Target, a VRR-NUC domain-containing protein from Micrococcales (possibly one domain of the full protein): MTDFRPVGILEHRARLAREDREEDFQKRIIDLAQRAGWLVYHTHDSRRSQKGFPDLVLVHATRGLVLFRELKTEKGTLRPEQRTWIHDLTEAGQDAAVWRPRQWFDQTIPDLLTGRTAAPAFDDRTQP

Starting design, a 67-residue minibinder: QKLTKVEKQALGIILKNQYDLYKNGELSAKKARKGALKIAKVFNIDIDDKNLTADELFEKLFEIAKQ

The two are predicted to dock like this:
């Protein structure tokens, strides 16, 4: 007989991340970024962007930030041209990286976009 | 049309990505113009694009990125 145990928040977040479709992930990022004052350039297929160029360019003028981001599902792999673009942008001094849904659900992406630090203002930490 | 340093930086990179496709023949002049105008809209750049070729439009946008 198996014991019933509630699903932990970390396990729940991991499941949401694994099930997240790239289109839904992208939509949440763009929506939050625009609400948080970012200019968002969404690149398109190979006919509108060089092969492997990052999916999003995010610019926050007041914060002085530019982000180049390739979006992947949790299981998605980088293509060689995507790795090359991220590498070359990074070597040129740009902030280029991959985002995956786990970084949304663990609050890494939302905190970055809104200017909050990772969970420093979580109310649980106000206990004496 | 005053852009901040980081806006100019991002604009230049995005423009070059599209311009290279146009010069490589992967975008027609018509599609390249549309792409350039979409980029301008993202950066809130007002351009009077009447009578401009694709090359002239990109030239103007690159000038803004370099200011």
């Amino acid at each position: 007989m198996t014991d019933f145990r509630p699903v932990g928040i970390l396990e729940h977040r991991a499941r949401l991340a694994r099930e997240d479709r790239e289109e839904d992930f992208q939509k949440r990022i763009i929506d939050l970024a625009q609400r948080a004052g970012w200019l968002v350039y969404h690149t398109h297929d190979s006919r509108r962007s060089q092969k492997g160029f990052p999916d999003l360019v995010l610019v926050h003028a007041t914060r002085g930030l530019v982000l180049f981001r390739e979006l992947k599902t949790e299981k998605g792999t980088l293509r060689p041209e995507q790795r090359t673009w991220i590498h070359d942008l990074t070597e040129a001094g740009q902030d280029a990286a991959v985002w995956r849904p786990r970084q949304w659900f663990d609050q890494t992406i939302p905190d970055l976009l809104t200017g909050r630090t990772a969970a420093p203002a979580f109310d649980d930490r106000t206990q004496p | 049309q005053k852009l901040t340093k980081v806006e100019k930086q991002a604009l230049g990179i995005i423009l070059k990505n599209q311009y290279d496709l146009y010069k490589n023949g992967e975008l027609s002049a018509k599609k390249a113009r549309k792409g350039a105008l979409k980029i301008a809209k993202v950066f809130n750049i007002d351009i009077d694009d009447k009578n401009l070729t694709a090359d002239e439009l990109f030239e103007k946008l690159f000038e803004i990125a370099k200011q």

The site centered on a hydrophobic patch formed by the target's strand residues L39, Y41, V57, V66 and F68, bordered by F53, A61, Q94 and the polar stretch from R47 to Q50. Helix 1 of the binder laid V6, E7, A10, I13 and I14 across the patch, with Q9, N17, Q18 and L21 along the margins. Helix 2 added I39 and V42 against target Y41, and F43 against target L39.

Every structure and outcome here came from prediction, and binding was never measured. Each candidate was made from, and compared with, the best design up to that point, called the reference. Replacements always refer to the binder.

## Candidate 1: T4S and L27Y

With T4S and L27Y, the design ranked about the same as the start. In the binder's loops, S4 largely gave up the threonine's contact with target A61, while Y27 hydrogen-bonded to target D45 where leucine had only grazed R47. Binder Q18 gained a hydrogen bond to target Y41, but binder N17 lost those to target S49 and the Q50 backbone. Gains and losses may have cancelled, and neither replacement was kept.

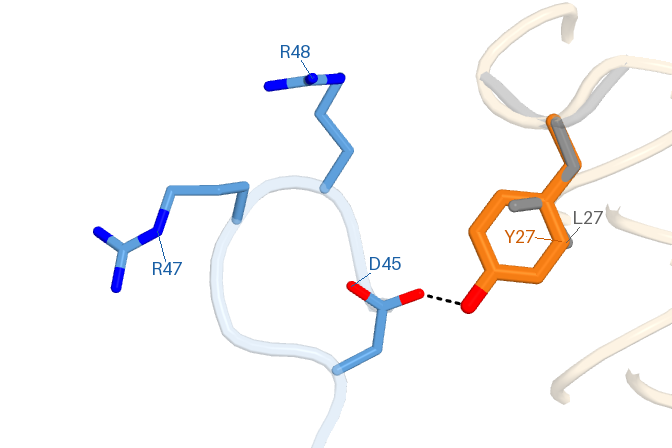
L27Y near target D45, R47 and R48, with the old side chain gray, the new one orange and target residues blue. Dashes in these pictures mark polar contacts in a single prediction; the text goes by what most predictions agree on, which may be fewer bonds.

## Candidate 2: V6M

V6M made the modelled interface deteriorate sharply. The valine, early in helix 1, had rested against target G64 and V66, whereas the methionine version could not be placed reliably on the target. Glycine lets a neighbor come right up to the backbone, so there may have been little room for a longer side chain.

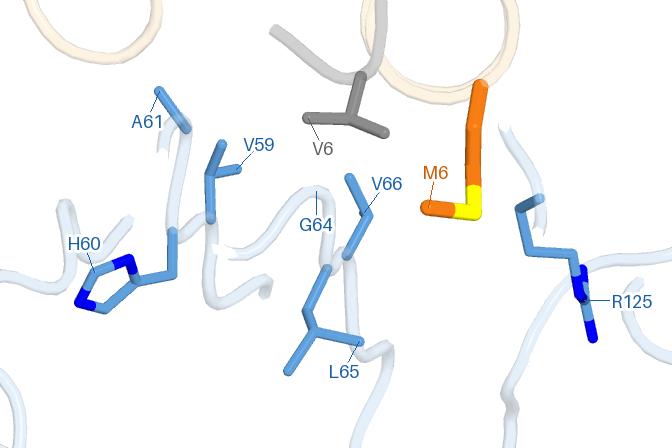
V6M with target A61, G64, V66 and nearby residues.

## Candidate 3: V6L

V6L ranked far worse than the reference. The binder shifted, and L6 lay against target Q94 instead of G64 and V66. Binder T4 and E7 lost their hold on target A61, and E7 also left L39. New contacts from binder A10, I13 and E26, to target F68, L89 and R48 respectively, did not compensate. As with methionine, a larger hydrophobic residue seemed not to fit the valine's place.

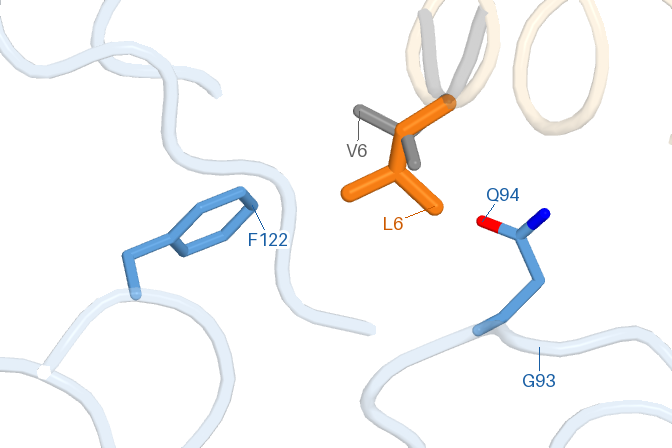
V6L near target G93, Q94 and F122, with the old binder laid onto the new pose.

## Candidate 4: A10N

The modelled interaction became much weaker with A10N. The alanine had sat against target V66 in the middle of the patch. The binder now adopted a different pose, with N10 hydrogen-bonded to target Q107, D111 and T114 and lying against P110 and R116. A larger, polar side chain probably could not be buried at the original spot.

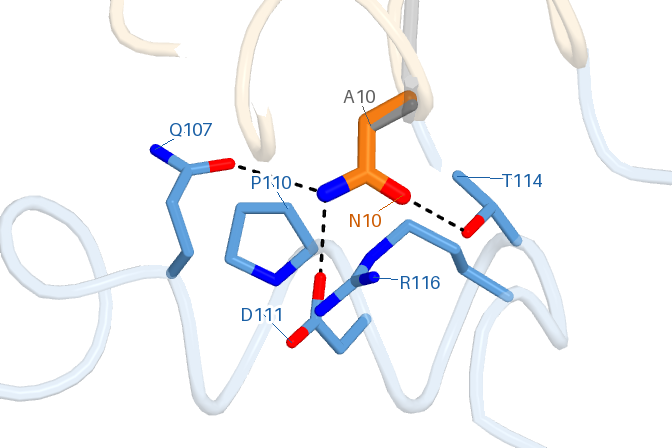
A10N with target Q107, P110, D111, T114 and R116, the old binder laid onto the new pose.

## Candidate 5: E26L and V42N

Combining E26L with V42N caused a large drop in rank, and no dependable pose emerged. Binder E26, in a loop, had made no lasting contact, while V42 in helix 2 had leaned on target Y41. Putting a polar amide against that ring was the likelier cause, though neither replacement was tested alone.

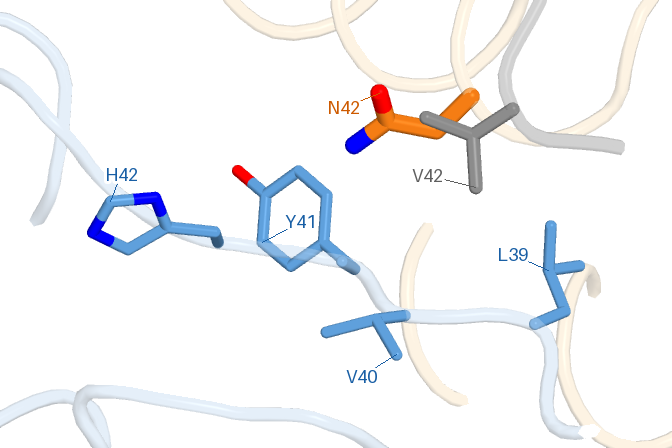
V42N beside target L39, V40, Y41 and H42.

## Candidate 6: L21D

L21D improved the modelled interface. The leucine, late in helix 1, had lain against target R48, S49 and Q50, whereas the aspartate only brushed Q50 and K51. Binder N17 traded its hydrogen bonds to target S49 and Q50 for contact with W85, binder Q18 hydrogen-bonded to target Y41, and binder E26 reached target K51. A short acid plausibly suited this polar, positively charged edge better than leucine. This candidate became the reference.

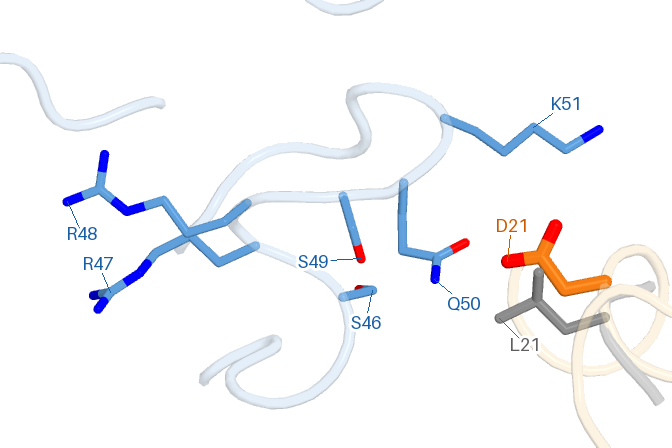
L21D beside the target stretch from S46 to K51.

## Candidate 7: I14L and V42A

The pair I14L and V42A ranked far worse. Binder I14 had covered target Y41 and V57, and binder V42 had also touched Y41, but the variant had no trustworthy placement. Reshaping one side chain and shortening the other may have undone the packing around the tyrosine, although their separate effects were unknown.

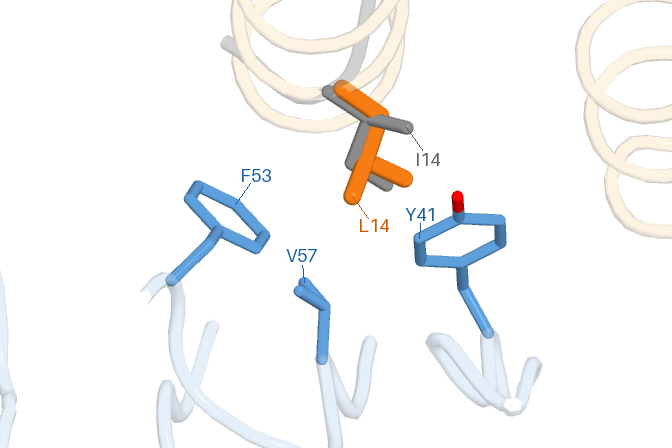
I14L with target Y41, F53 and V57, the variant laid onto the earlier design's pose.

## Candidate 8: N17K

N17K weakened the modelled interaction. The lysine in helix 1 touched target F53 and W85 just as the asparagine had, so the contacts did not explain the loss. One possibility was that a positive charge was unwelcome beside these rings and close to target K51.

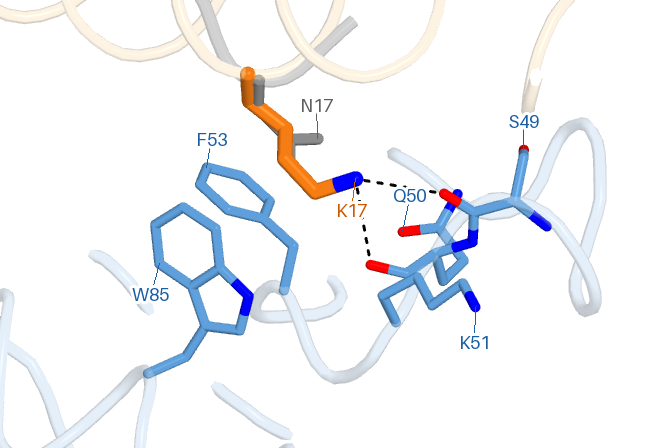
N17K among target S49, Q50, K51, F53 and W85.

## Candidate 9: K38D

K38D left the ranking essentially unchanged. In the reference, this helix 2 lysine had hydrogen-bonded to the backbone of target H42, while the aspartate made no persistent contact. The bond apparently contributed little, as is common for exposed, flexible side chains. The reference kept K38.

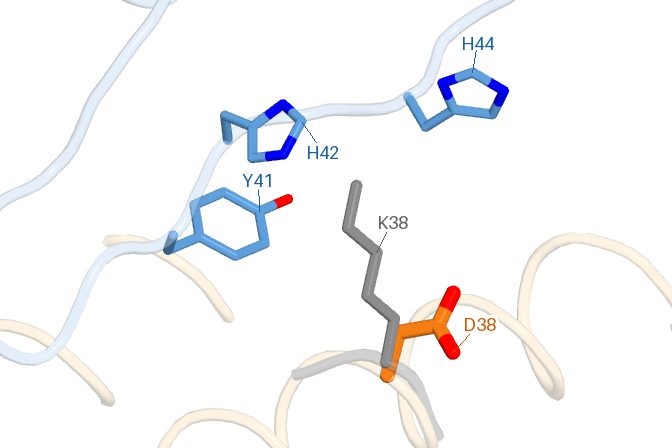
K38D near target Y41, H42 and H44.

## Candidate 10: I14K

The modelled interface deteriorated badly with I14K. Where the isoleucine had fitted against target Y41 and V57, the lysine gave no credible complex. Keeping the pose would probably have meant burying a charge on a hydrophobic surface with no partner to offset it.

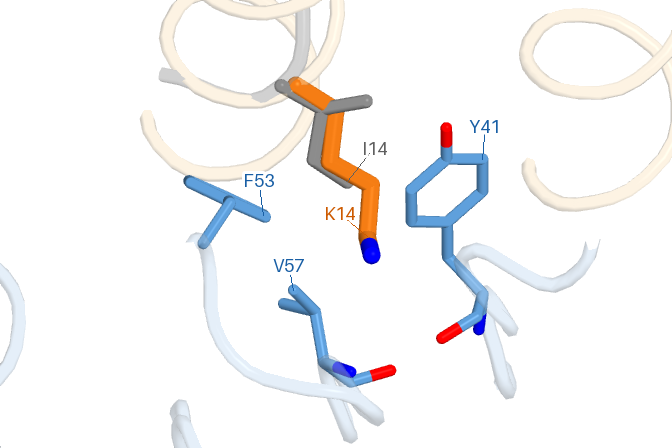
I14K with target Y41, F53 and V57, the variant laid onto the earlier design's pose.

## Candidate 11: I13L

I13L ranked much worse. The leucine kept the isoleucine's contacts with target F68 and Q94 but exchanged F53 for L89. Elsewhere, binder F43 came off target L39 and binder E7 reached target V59. Since the two side chains are isomers, shape was the likely issue: moving the branch outward seemed to disturb how both helices sat.

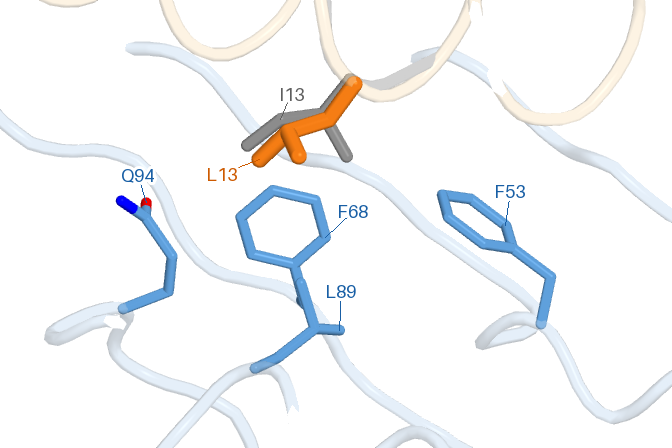
I13L among target F53, F68, L89 and Q94.

## Candidate 12: T4S and Q18E

Together, T4S and Q18E made the modelled interaction stronger. Both loosened their own contacts: S4 hardly met target A61, and E18 in helix 1 lost the glutamine's hydrogen bond to target Y41. However, binder D21 now formed a salt bridge with target K51, and binder E7 added contact with target V59. Extra negative charge near the target's basic edge may have helped. T4S had appeared in the neutral candidate 1, but never alone, so the credit could not be assigned. Both replacements joined L21D in the new reference.

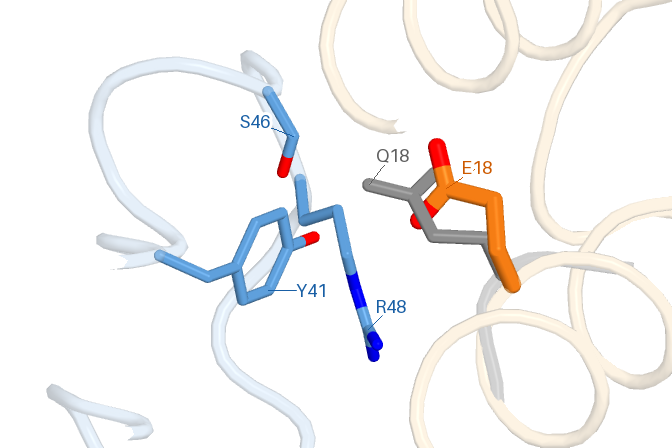
Q18E near target Y41, S46 and R48.

## Candidate 13: E7A and D21A

Replacing two acids, through E7A and D21A, gave a design that ranked worse. Binder E7 had stretched across target L39, V59 and A61, but alanine only skimmed V59. At the other end of helix 1, A21 could not keep the salt bridge to target K51, and binder Q9 also lost its hydrogen bond to target Q94. Lost packing, lost charge pairing or both could have been responsible.

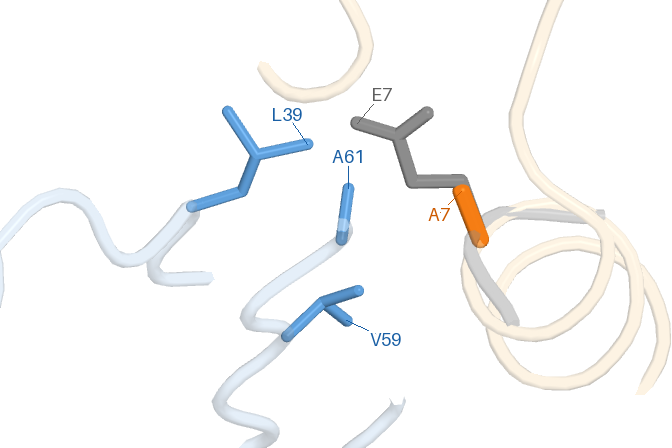
E7A with target L39, V59 and A61.

## Candidate 14: A10I

With A10I, the modelled interaction weakened greatly. The alanine's close fit against target V66 gave way to a complex with no reliable pose. Since both polar asparagine and hydrophobic isoleucine had fared badly here, size looked like the main constraint.

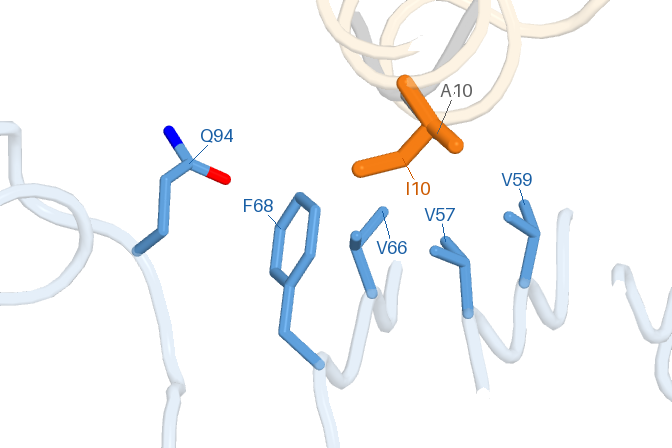
A10I facing target V57, V59, V66, F68 and Q94.

## Candidate 15: N17F and K38Y

N17F with K38Y made no appreciable difference to the ranking. Binder F17 met the same target rings as the asparagine, F53 and W85. Binder Y38 lay against target Y41 and hydrogen-bonded to the H42 backbone, where the lysine in this reference had only grazed D45. Binder E18 also gained a hydrogen bond to target Y41. The added contacts brought no net benefit, and neither replacement was kept.

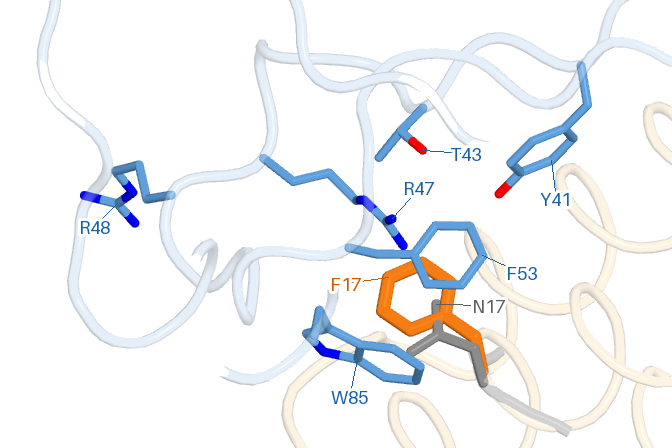
N17F with target F53, W85 and surrounding residues.

## Candidate 16: E7D and D21E

A steep deterioration of the modelled interface followed E7D and D21E. The shorter D7 lost the glutamate's contacts with target L39, V59 and A61. The longer E21 left target K51 and hydrogen-bonded to S46 instead. Net charge was unchanged, which suggested that side-chain length mattered at one or both positions.

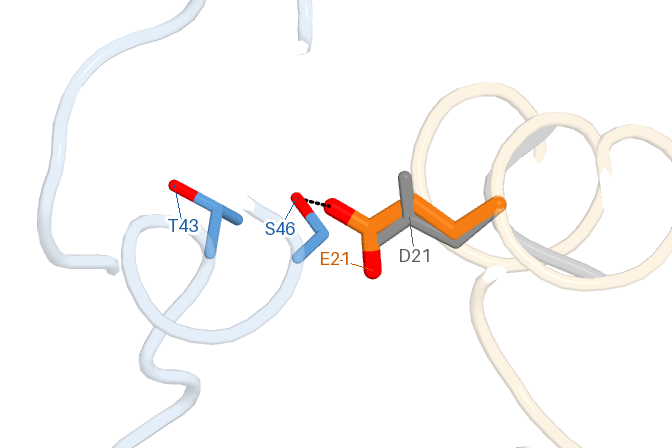
D21E near target T43 and S46, with the old binder laid onto the new pose.

## Candidate 17: Q9T and K34I

The design carrying Q9T and K34I ranked level with the reference. In helix 1, T9 lost the glutamine's hydrogen bond to target Q94, and in helix 2, position 34 had no regular target contact before or after. The bond thus appeared dispensable, and the reference stayed as it was.

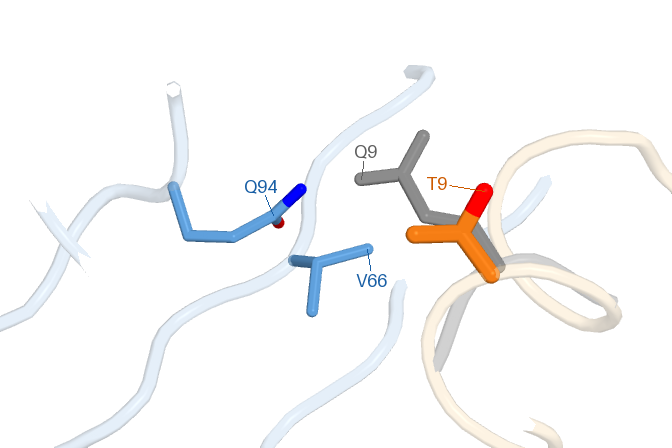
Q9T near target V66 and Q94.

## Candidate 18: E7D and A10I

E7D combined with A10I ranked far worse. The binder could not be docked with confidence, leaving no counterpart to the contacts of E7 with target L39, V59 and A61, or of A10 with target V66. A10I had been enough for a loss of this kind alone, so little could be learned about E7D.

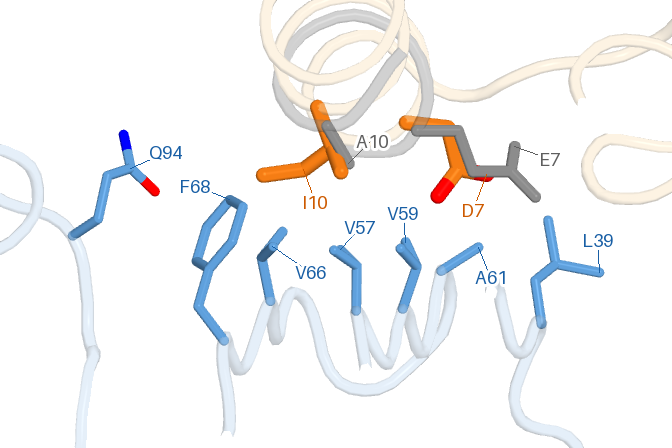
A10I and E7D with target L39, V59, A61, V66 and neighbors, the variant laid onto the earlier design's pose.

## Candidate 19: V6H and I14F

V6H and I14F left the modelled interaction much weaker, with no settled pose. Both put rings where branched side chains had fitted, binder V6 against target G64 and V66 and binder I14 against target Y41 and V57. Crowding at either place was plausible, and at position 6 it would have matched the methionine and leucine results.

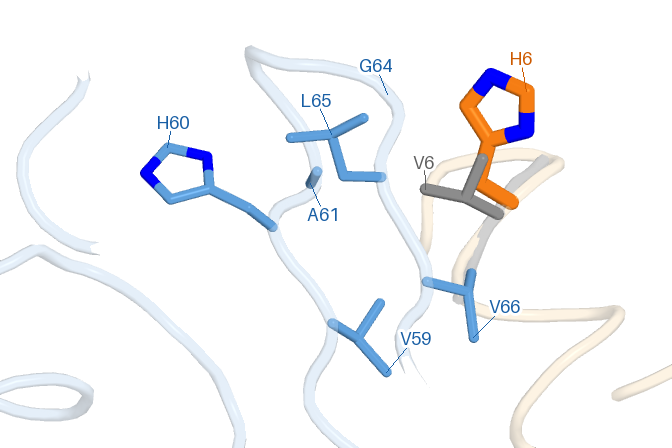
V6H near target G64, V66 and neighbors, the variant laid onto the earlier design's pose.

## The final design and what the predictions favor

The best design was candidate 12, carrying T4S, Q18E and L21D. It ranked far better than the start, and its interface was predicted with confidence.

Final sequence: QKLSKVEKQALGIILKNEYDDYKNGELSAKKARKGALKIAKVFNIDIDDKNLTADELFEKLFEIAKQ

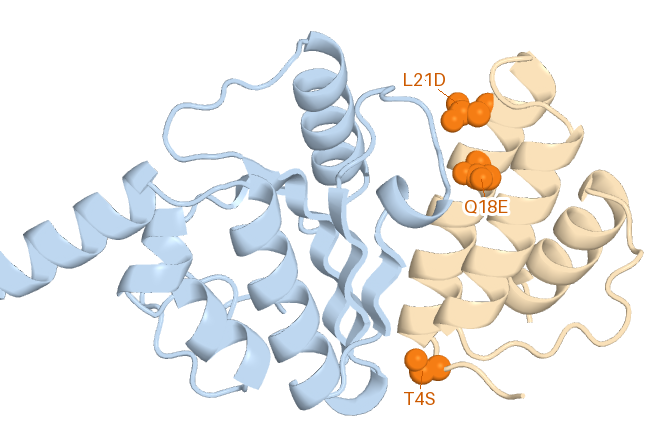
The whole final complex, with the target pale blue, the binder pale orange and side chains that differ from the start as orange spheres.

The predictions favored a closely fitted hydrophobic face on binder helix 1: compact V6 against target G64 and V66, tiny A10 against V66, I13 against F53 and F68, and I14 against Y41 and V57. Every candidate that altered one of these positions ranked far worse, even with leucine for isoleucine. Binder I39, V42 and F43 completed the cover over target Y41 and L39, although V42 was only changed alongside other residues, and I39 and F43 were untested.

At the margins, the better-ranked designs had a long glutamate at binder position 7 spanning target L39, V59 and A61, and a short aspartate at 21 near target K51, with E18 possibly helping. Binder positions 9, 34 and 38 appeared tolerant, and extra hydrogen bonds at the rim did not reliably raise the rank. The predictions argued against lysine at binder position 17, and above all against added bulk, buried charge or altered branching on the central hydrophobic face.